# A helical minibinder on the strands of CopC

The starting design is a 74-residue minibinder that lays two helices, and the loop between them, against the β-strands of its target, the copper resistance protein CopC from a Betaproteobacteria bacterium.

Target sequence: MDDALRTVFVAGALIAGDAGAADGEFRFSIAAGKFDEHCVKLEAGRAMAYRFDASAPVDFNVHHHRGKDVVYPVKREATRRLAATFRAKATDDYCLMWENKGAATVTVEGRVDRR

Starting design: SSAAYHYYDEFRYYVERRRSMTRSQKRRLLERFRRFFADLGIDADEFFREFERASDAEVDALLERLERAVEAAA

A model of the two together, with the target as the first chain:
């Protein structure tokens, strides 16, 4: 889908309103002991293709919330880069999360494209 | 009613992890939850300022206030 990237080119990380379906590029600077995340909405049966590169190893997950439970379909430890496709079983907001458990600031860059 | 409780439960997840969030992530969290606060009649920007500076005791009071608003809307 050639026009799936239309929202990637918007400057500024903060998009007013409900931007839970934003495709595009992301870049985070994550201090030691911190985490950051990028969330997109997926309808049941739909997928997102994602990739990222980190300047040092991070713990990564894809998660979504079901009541008080947090569901983690994807978890990776000590990972610098990953490229994968995730298919949602339920309509929800799905969050890509990076945790910096190291001692120095880590930069994470990547993109998400919903299919 | 269950939608409001869903968002309330999700917000609590981030509150529990607030010390590990970047400032940028806290602002994006506010934007994700802006409609939720508006539907409850809560000024989102004011709530975010309180959330950013809150002590542990003040966080408990903020969550209690939020839960009461969710209950009233149910």

Helix 1 runs from the target's K68 and H65 toward its F35, where the binder's S20 pairs backbone to backbone with the strand. The loop passes over the target's K34 to D36, and helix 2 offers R28 and R32 to the target's acidic D36 and E37.

Nothing here is measured in a lab: structures and outcomes alike are computed predictions. Each mutant is made from the incumbent, the best design so far, and compared with it. The replaced residue is always the binder's.

## Helix 1 and the loop

Bearing E10→R, the binder is predicted to bind the target with about the same strength. The glutamate in helix 1 rests against the target's H65. Arginine keeps that contact, forms salt bridges with the target's D92 and D93, and hydrogen-bonds to the D93 backbone. Meanwhile the binder's Y13 trades the target's M97 for H63, and its R32 leaves the target's C39. The new charge pairs bring no net gain, perhaps because water competes for them, and E10 stays.

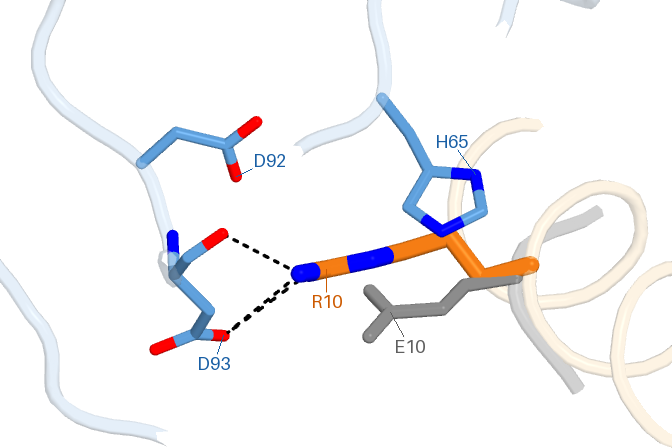
E10→R beside the target's H65, D92 and D93, with the old side chain in gray, the new one in orange and target residues in blue. These views use one predicted model apiece and draw its polar contacts as dashes; the discussion ignores those that don't recur across predictions.

The replacement R17→E sharply reduces predicted affinity for the target. Arginine, late in helix 1, lies against the target's F35, whereas the glutamate mutant has no reliable bound arrangement. A long, positively charged side chain suits an aromatic ring, and a carboxylate is probably a poor substitute, especially near the target's D36 and E37.

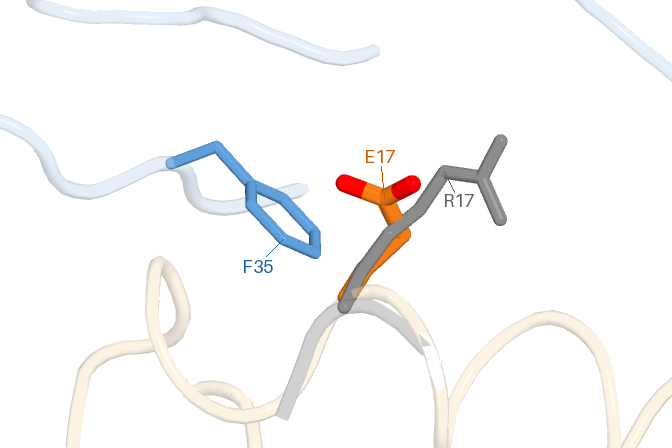
R17→E with the target's F35, the mutant overlaid on the incumbent's pose.

Put simply, T22→Y makes the modelled binder stick far less tightly. The loop threonine touches the target's K34 and hydrogen-bonds to its D36. With tyrosine, no convincing complex emerges. The likely trouble is a large ring where a short side chain brings a hydroxyl close to the strand.

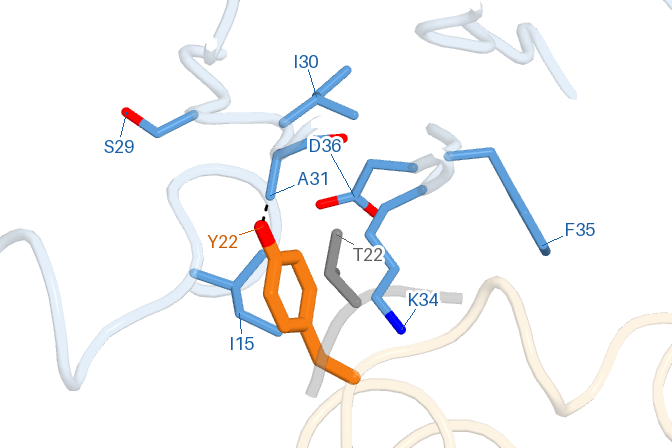
T22→Y among the target's I30, K34, F35 and D36.

With D9→Q, the binder's computed hold is neither tighter nor looser. Aspartate in helix 1 sits against the target's loop residues G67 and K68, making a salt bridge with the lysine. Glutamine still touches both but gives up the charge pair, and the binder shifts position. That bridge seems to be worth little, though the incumbent keeps D9.

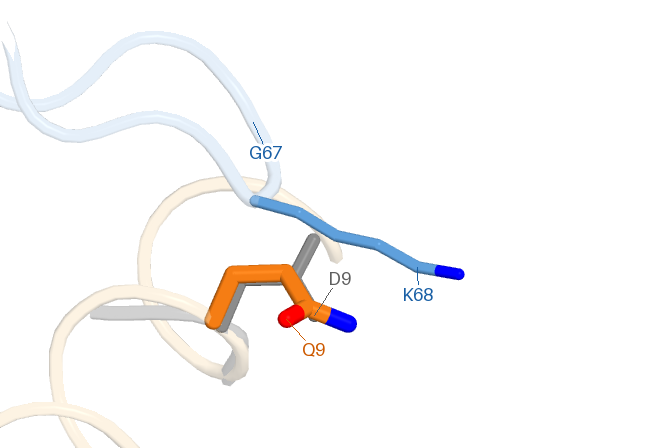
D9→Q next to the target's G67 and K68.

The E10→T mutant is predicted to bind more strongly than the incumbent. Threonine meets the target's H65 as glutamate does, while the binder settles differently and its R32 loses contact with the target's C39. These contacts do not explain the gain. Removing a negative charge near the target's D92 and D93 cannot be the whole story, since arginine does that too, so a compact side chain may simply seat better. T10 is carried forward.

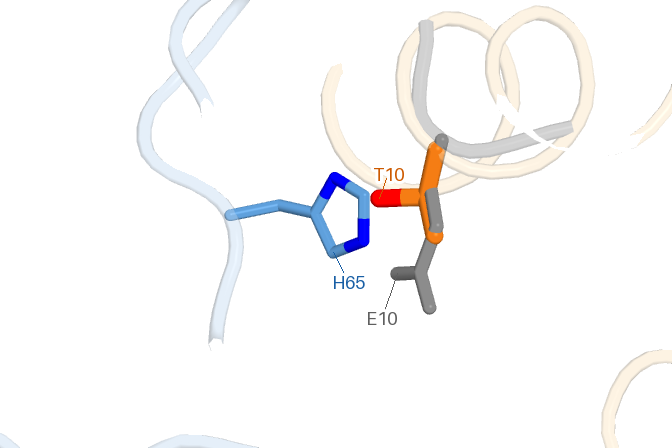
E10→T against the target's H65.

What Y13→W produces is tighter predicted binding. In the incumbent, this helix 1 tyrosine contacts the target's H65 and V70. Tryptophan keeps both and extends to H63 and M97, and the binder's T22 gains a backbone hydrogen bond with the target's F35. The broader ring plausibly covers more of this patch of histidines and nonpolar side chains. W13 joins T10 in the incumbent.

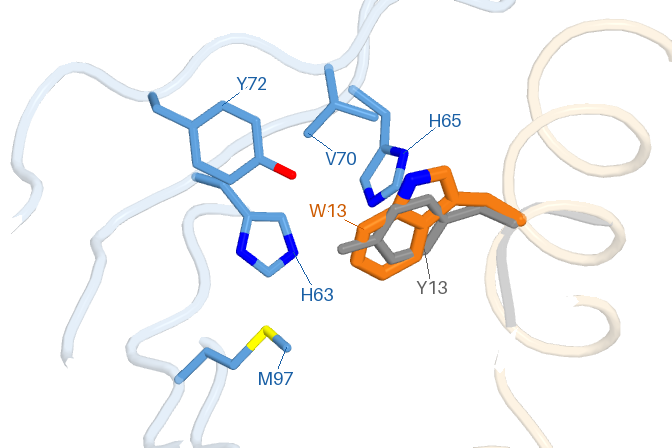
Y13→W with the target's H63, H65, V70, Y72 and M97, the old binder overlaid on the new pose.

## Helix 2 and the turn leading into it

Bearing R28→Y, the binder is expected to bind far less strongly. This helix 2 arginine leans on the target's F28, forms a salt bridge with D36 and hydrogen-bonds to the backbone of E37. The tyrosine mutant cannot be placed with confidence. A ring might suit F28, but it supplies no positive charge for the aspartate.

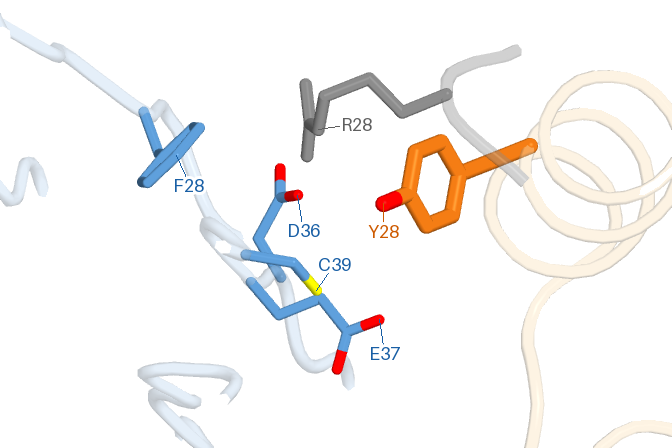
R28→Y near the target's F28, D36, E37 and C39, the mutant overlaid on the incumbent's pose.

The replacement M21→L reduces computed affinity. Both side chains reach from the loop to the target's F35, so the contacts alone do not account for the loss. Methionine is unbranched and flexible, and it may mould to the ring better than leucine can. M21 stays.

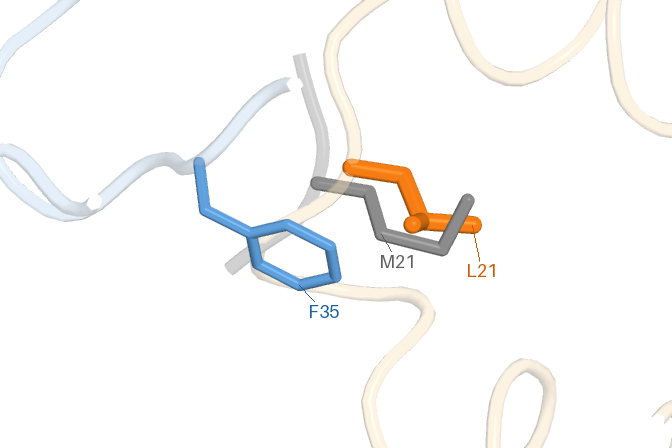
M21→L against the target's F35.

In the prediction, S20→N leaves the binder sticking about as before. At the end of helix 1, both residues touch the target's F35 and pair with its backbone. Asparagine adds a hydrogen bond to the backbone of the target's G33, while the binder's Y14 loses its contact with F35. The main-chain pairing, which either residue provides, probably matters more than the side chain. Serine is retained.

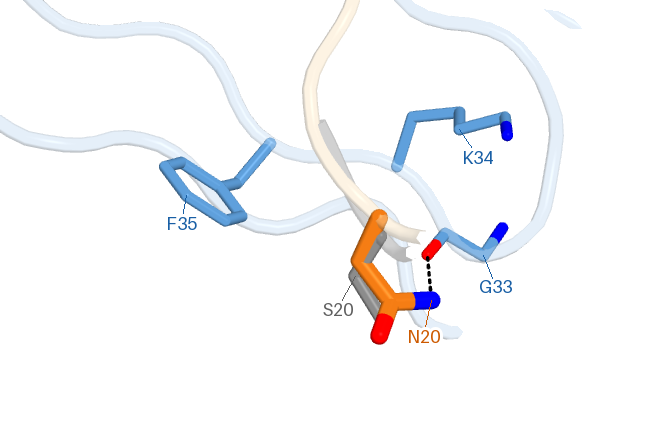
S20→N alongside the target's G33, K34 and F35.

With R28→V, the modelled hold is much looser. No dependable complex is found, and valine is too short and nonpolar to reproduce arginine's links to the target's D36 and E37 backbone. Since a large ring and a small branched group both fare badly, arginine's combination of reach, charge and hydrogen-bond donors is the likely requirement.

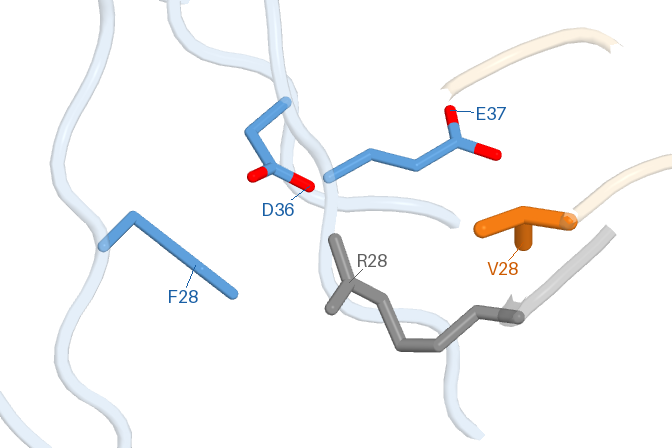
R28→V near the target's F28, D36 and E37, the mutant overlaid on the incumbent's pose.

The R32→I mutant is predicted to bind far less strongly than the incumbent. One turn further along helix 2, this arginine forms a salt bridge with the target's E37. With isoleucine the binder's placement becomes uncertain, perhaps because a hydrocarbon side chain leaves that carboxylate without its counter-charge.

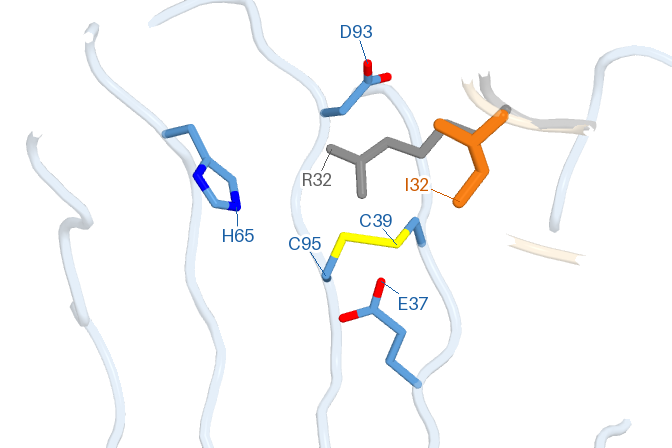
R32→I with the target's E37, C39, H65, D93 and C95, the mutant overlaid on the incumbent's pose.

What R35→Q produces is essentially unaltered predicted binding. The binder's position 35, further still along helix 2, makes no lasting contact with the target as either residue. Its charge appears dispensable, in keeping with a position outside the interface, and the incumbent is unchanged.

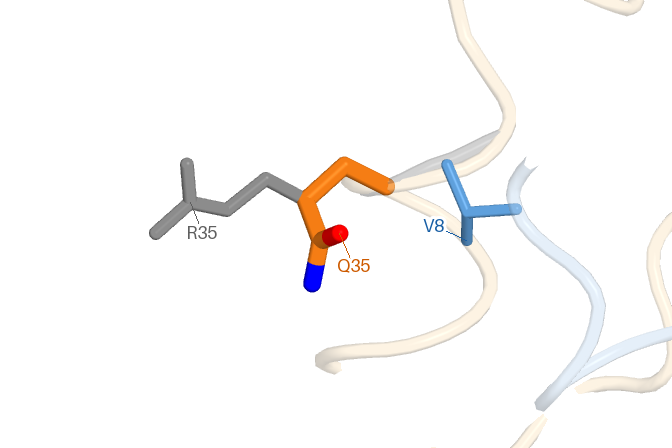
R35→Q with the target's V8, the old binder overlaid on the new pose.

## Across the face, from the target's K68 to its D36

Bearing D9→L, the binder has much the same computed binding strength. Leucine keeps the contacts with the target's G67 and K68 and drops the salt bridge. Acidic, neutral polar and nonpolar residues all perform alike here, which suggests that this edge of the interface has little chemical preference. D9 remains.

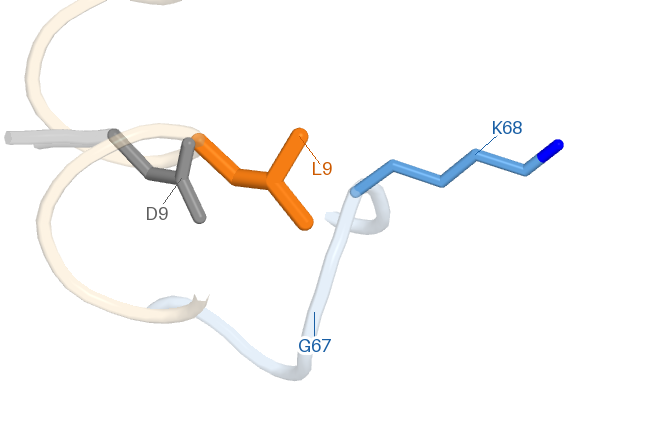
D9→L next to the target's G67 and K68.

The replacement R32→K is about neutral for predicted affinity. Lysine preserves the salt bridge with the target's E37, although the binder moves and its Y14 comes off the target's F35. Set beside isoleucine, this implies that a positive charge on a long side chain matters more than arginine's particular shape. The incumbent keeps R32.

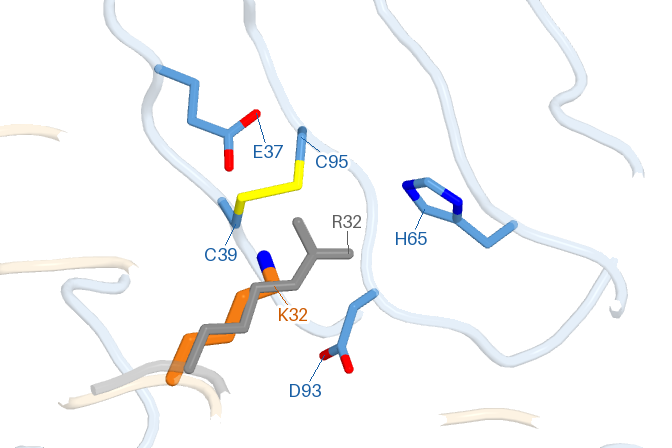
R32→K with the target's E37, C39, H65, D93 and C95.

Put simply, T22→H makes the modelled binder stick much less tightly. The incumbent's threonine nestles against the target's I30, K34 and D36, hydrogen-bonds to D36 and pairs with the F35 backbone. Histidine keeps that pairing, still touches D36 and finds a hydrogen bond to the target's S29 backbone. However, it loses the I30 and K34 contacts and the bond to D36, and the binder's Y14 again leaves F35. As with tyrosine, a ring seems unable to reproduce threonine's close fit.

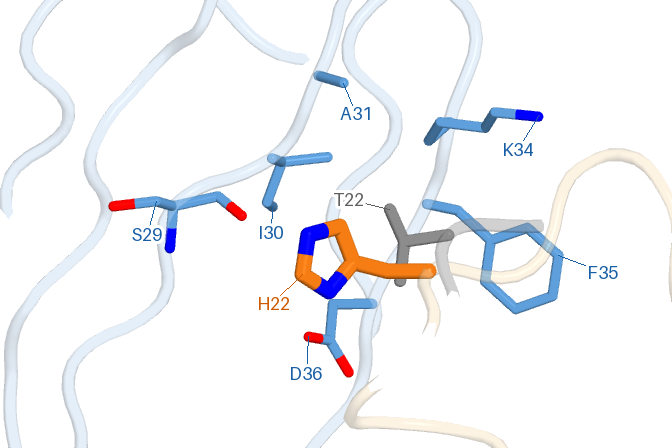
T22→H among the target's S29, I30, K34, F35 and D36.

## Around the target's F35 and E37

With Y14→V, the expected hold is far looser. This helix 1 tyrosine lies against the target's F35 and E37 and hydrogen-bonds to the glutamate. The valine mutant yields no trustworthy bound structure. Ring and hydroxyl disappear together, so their contributions cannot be separated, but valine probably falls well short of the strand.

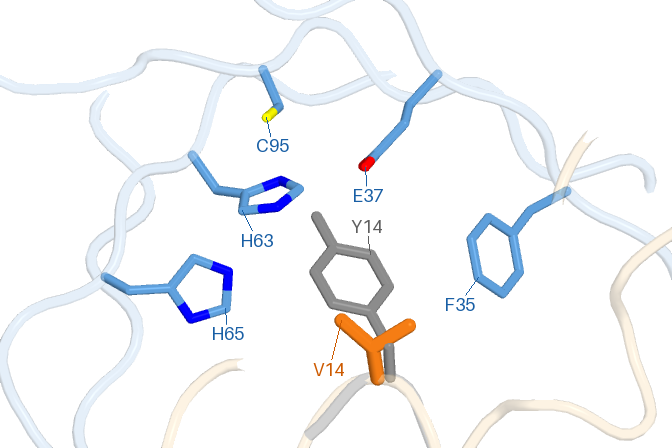
Y14→V with the target's F35, E37, H63, H65 and C95, the mutant overlaid on the incumbent's pose.

The R17→G mutant is predicted to bind much less strongly than the incumbent. Glycine removes the side chain that covers the target's F35, and no settled binding mode is found. Because glycine adds no negative charge, repulsion cannot explain both results at this position. Loss of arginine's contact with the ring fits both, and glycine may also loosen the helix.

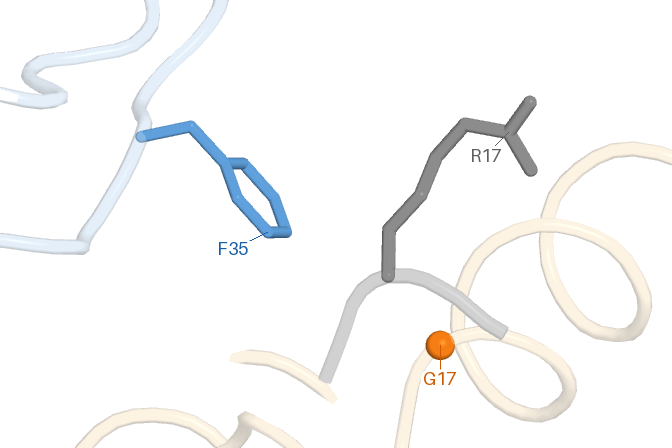
R17→G beside the target's F35.

What R32→L produces is far weaker predicted binding. Leucine cannot form the salt bridge with the target's E37, and the binder again lacks a clear placement. Leucine favors helices more than isoleucine does, yet fares badly too, which points to the missing charge as the cause.

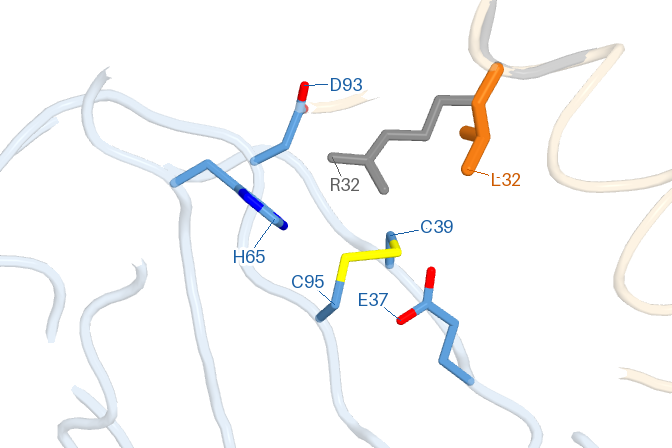
R32→L with the target's E37, C39, H65, D93 and C95, the mutant overlaid on the incumbent's pose.

Bearing Q25→A, the binder is predicted to bind more strongly. Glutamine, early in helix 2, touches the target's F35, D36 and E37 and hydrogen-bonds to both the side chain and backbone of E37. Alanine touches only D36. The binder's Y14 also loses F35 and gains a hydrogen bond to the target's H63. That new bond may help, as may reduced crowding or alanine's preference for helices, but the contacts do not settle the cause. A25 is kept.

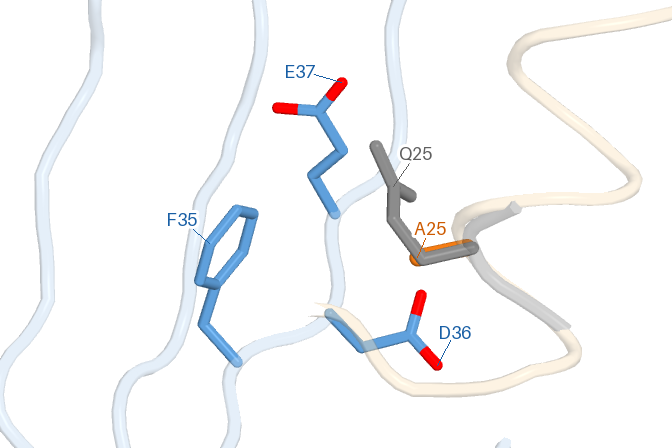
Q25→A facing the target's F35, D36 and E37.

## What the target wants

The best design is E10→T/Y13→W/Q25→A, and it is predicted to bind far more strongly than the starting design.

Final design: SSAAYHYYDTFRWYVERRRSMTRSAKRRLLERFRRFFADLGIDADEFFREFERASDAEVDALLERLERAVEAAA

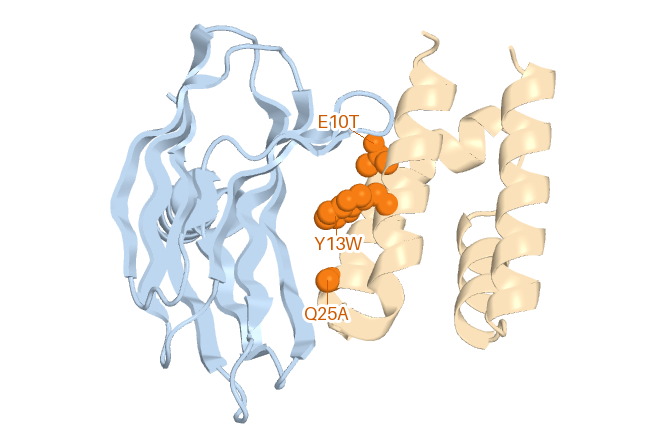
The final complex, with the target in pale blue, the binder in pale orange and the side chains that differ from the start as orange spheres.

The predictions favor a binder built around the target's F35, D36 and E37. The binder's S20 and T22 pair with the backbone of F35, while R17 and M21 lie against its ring. Position 22 does best with a small hydroxyl-bearing side chain that reaches D36. The target's acidic pair calls for positive charge from helix 2: arginine at 28, and arginine or lysine at 32. Between the loop and these charges, a small alanine is preferred to glutamine at 25.

On helix 1, the predictions favor a broad aromatic at 13 over the target's H63, H65, V70 and M97, a tyrosine at 14 bonding to E37 and H63, and a compact threonine at 10. The binder's positions 9 and 35 tolerate the replacements tried, as does 20 with its backbone pairing intact.

The changes they disfavor are rings at 22, uncharged residues at 28 or 32, glutamate or glycine at 17, valine at 14 and, less severely, leucine at 21. Extra salt bridges and hydrogen bonds do not in themselves improve predicted binding, which appears to depend more on how each side chain fits its site.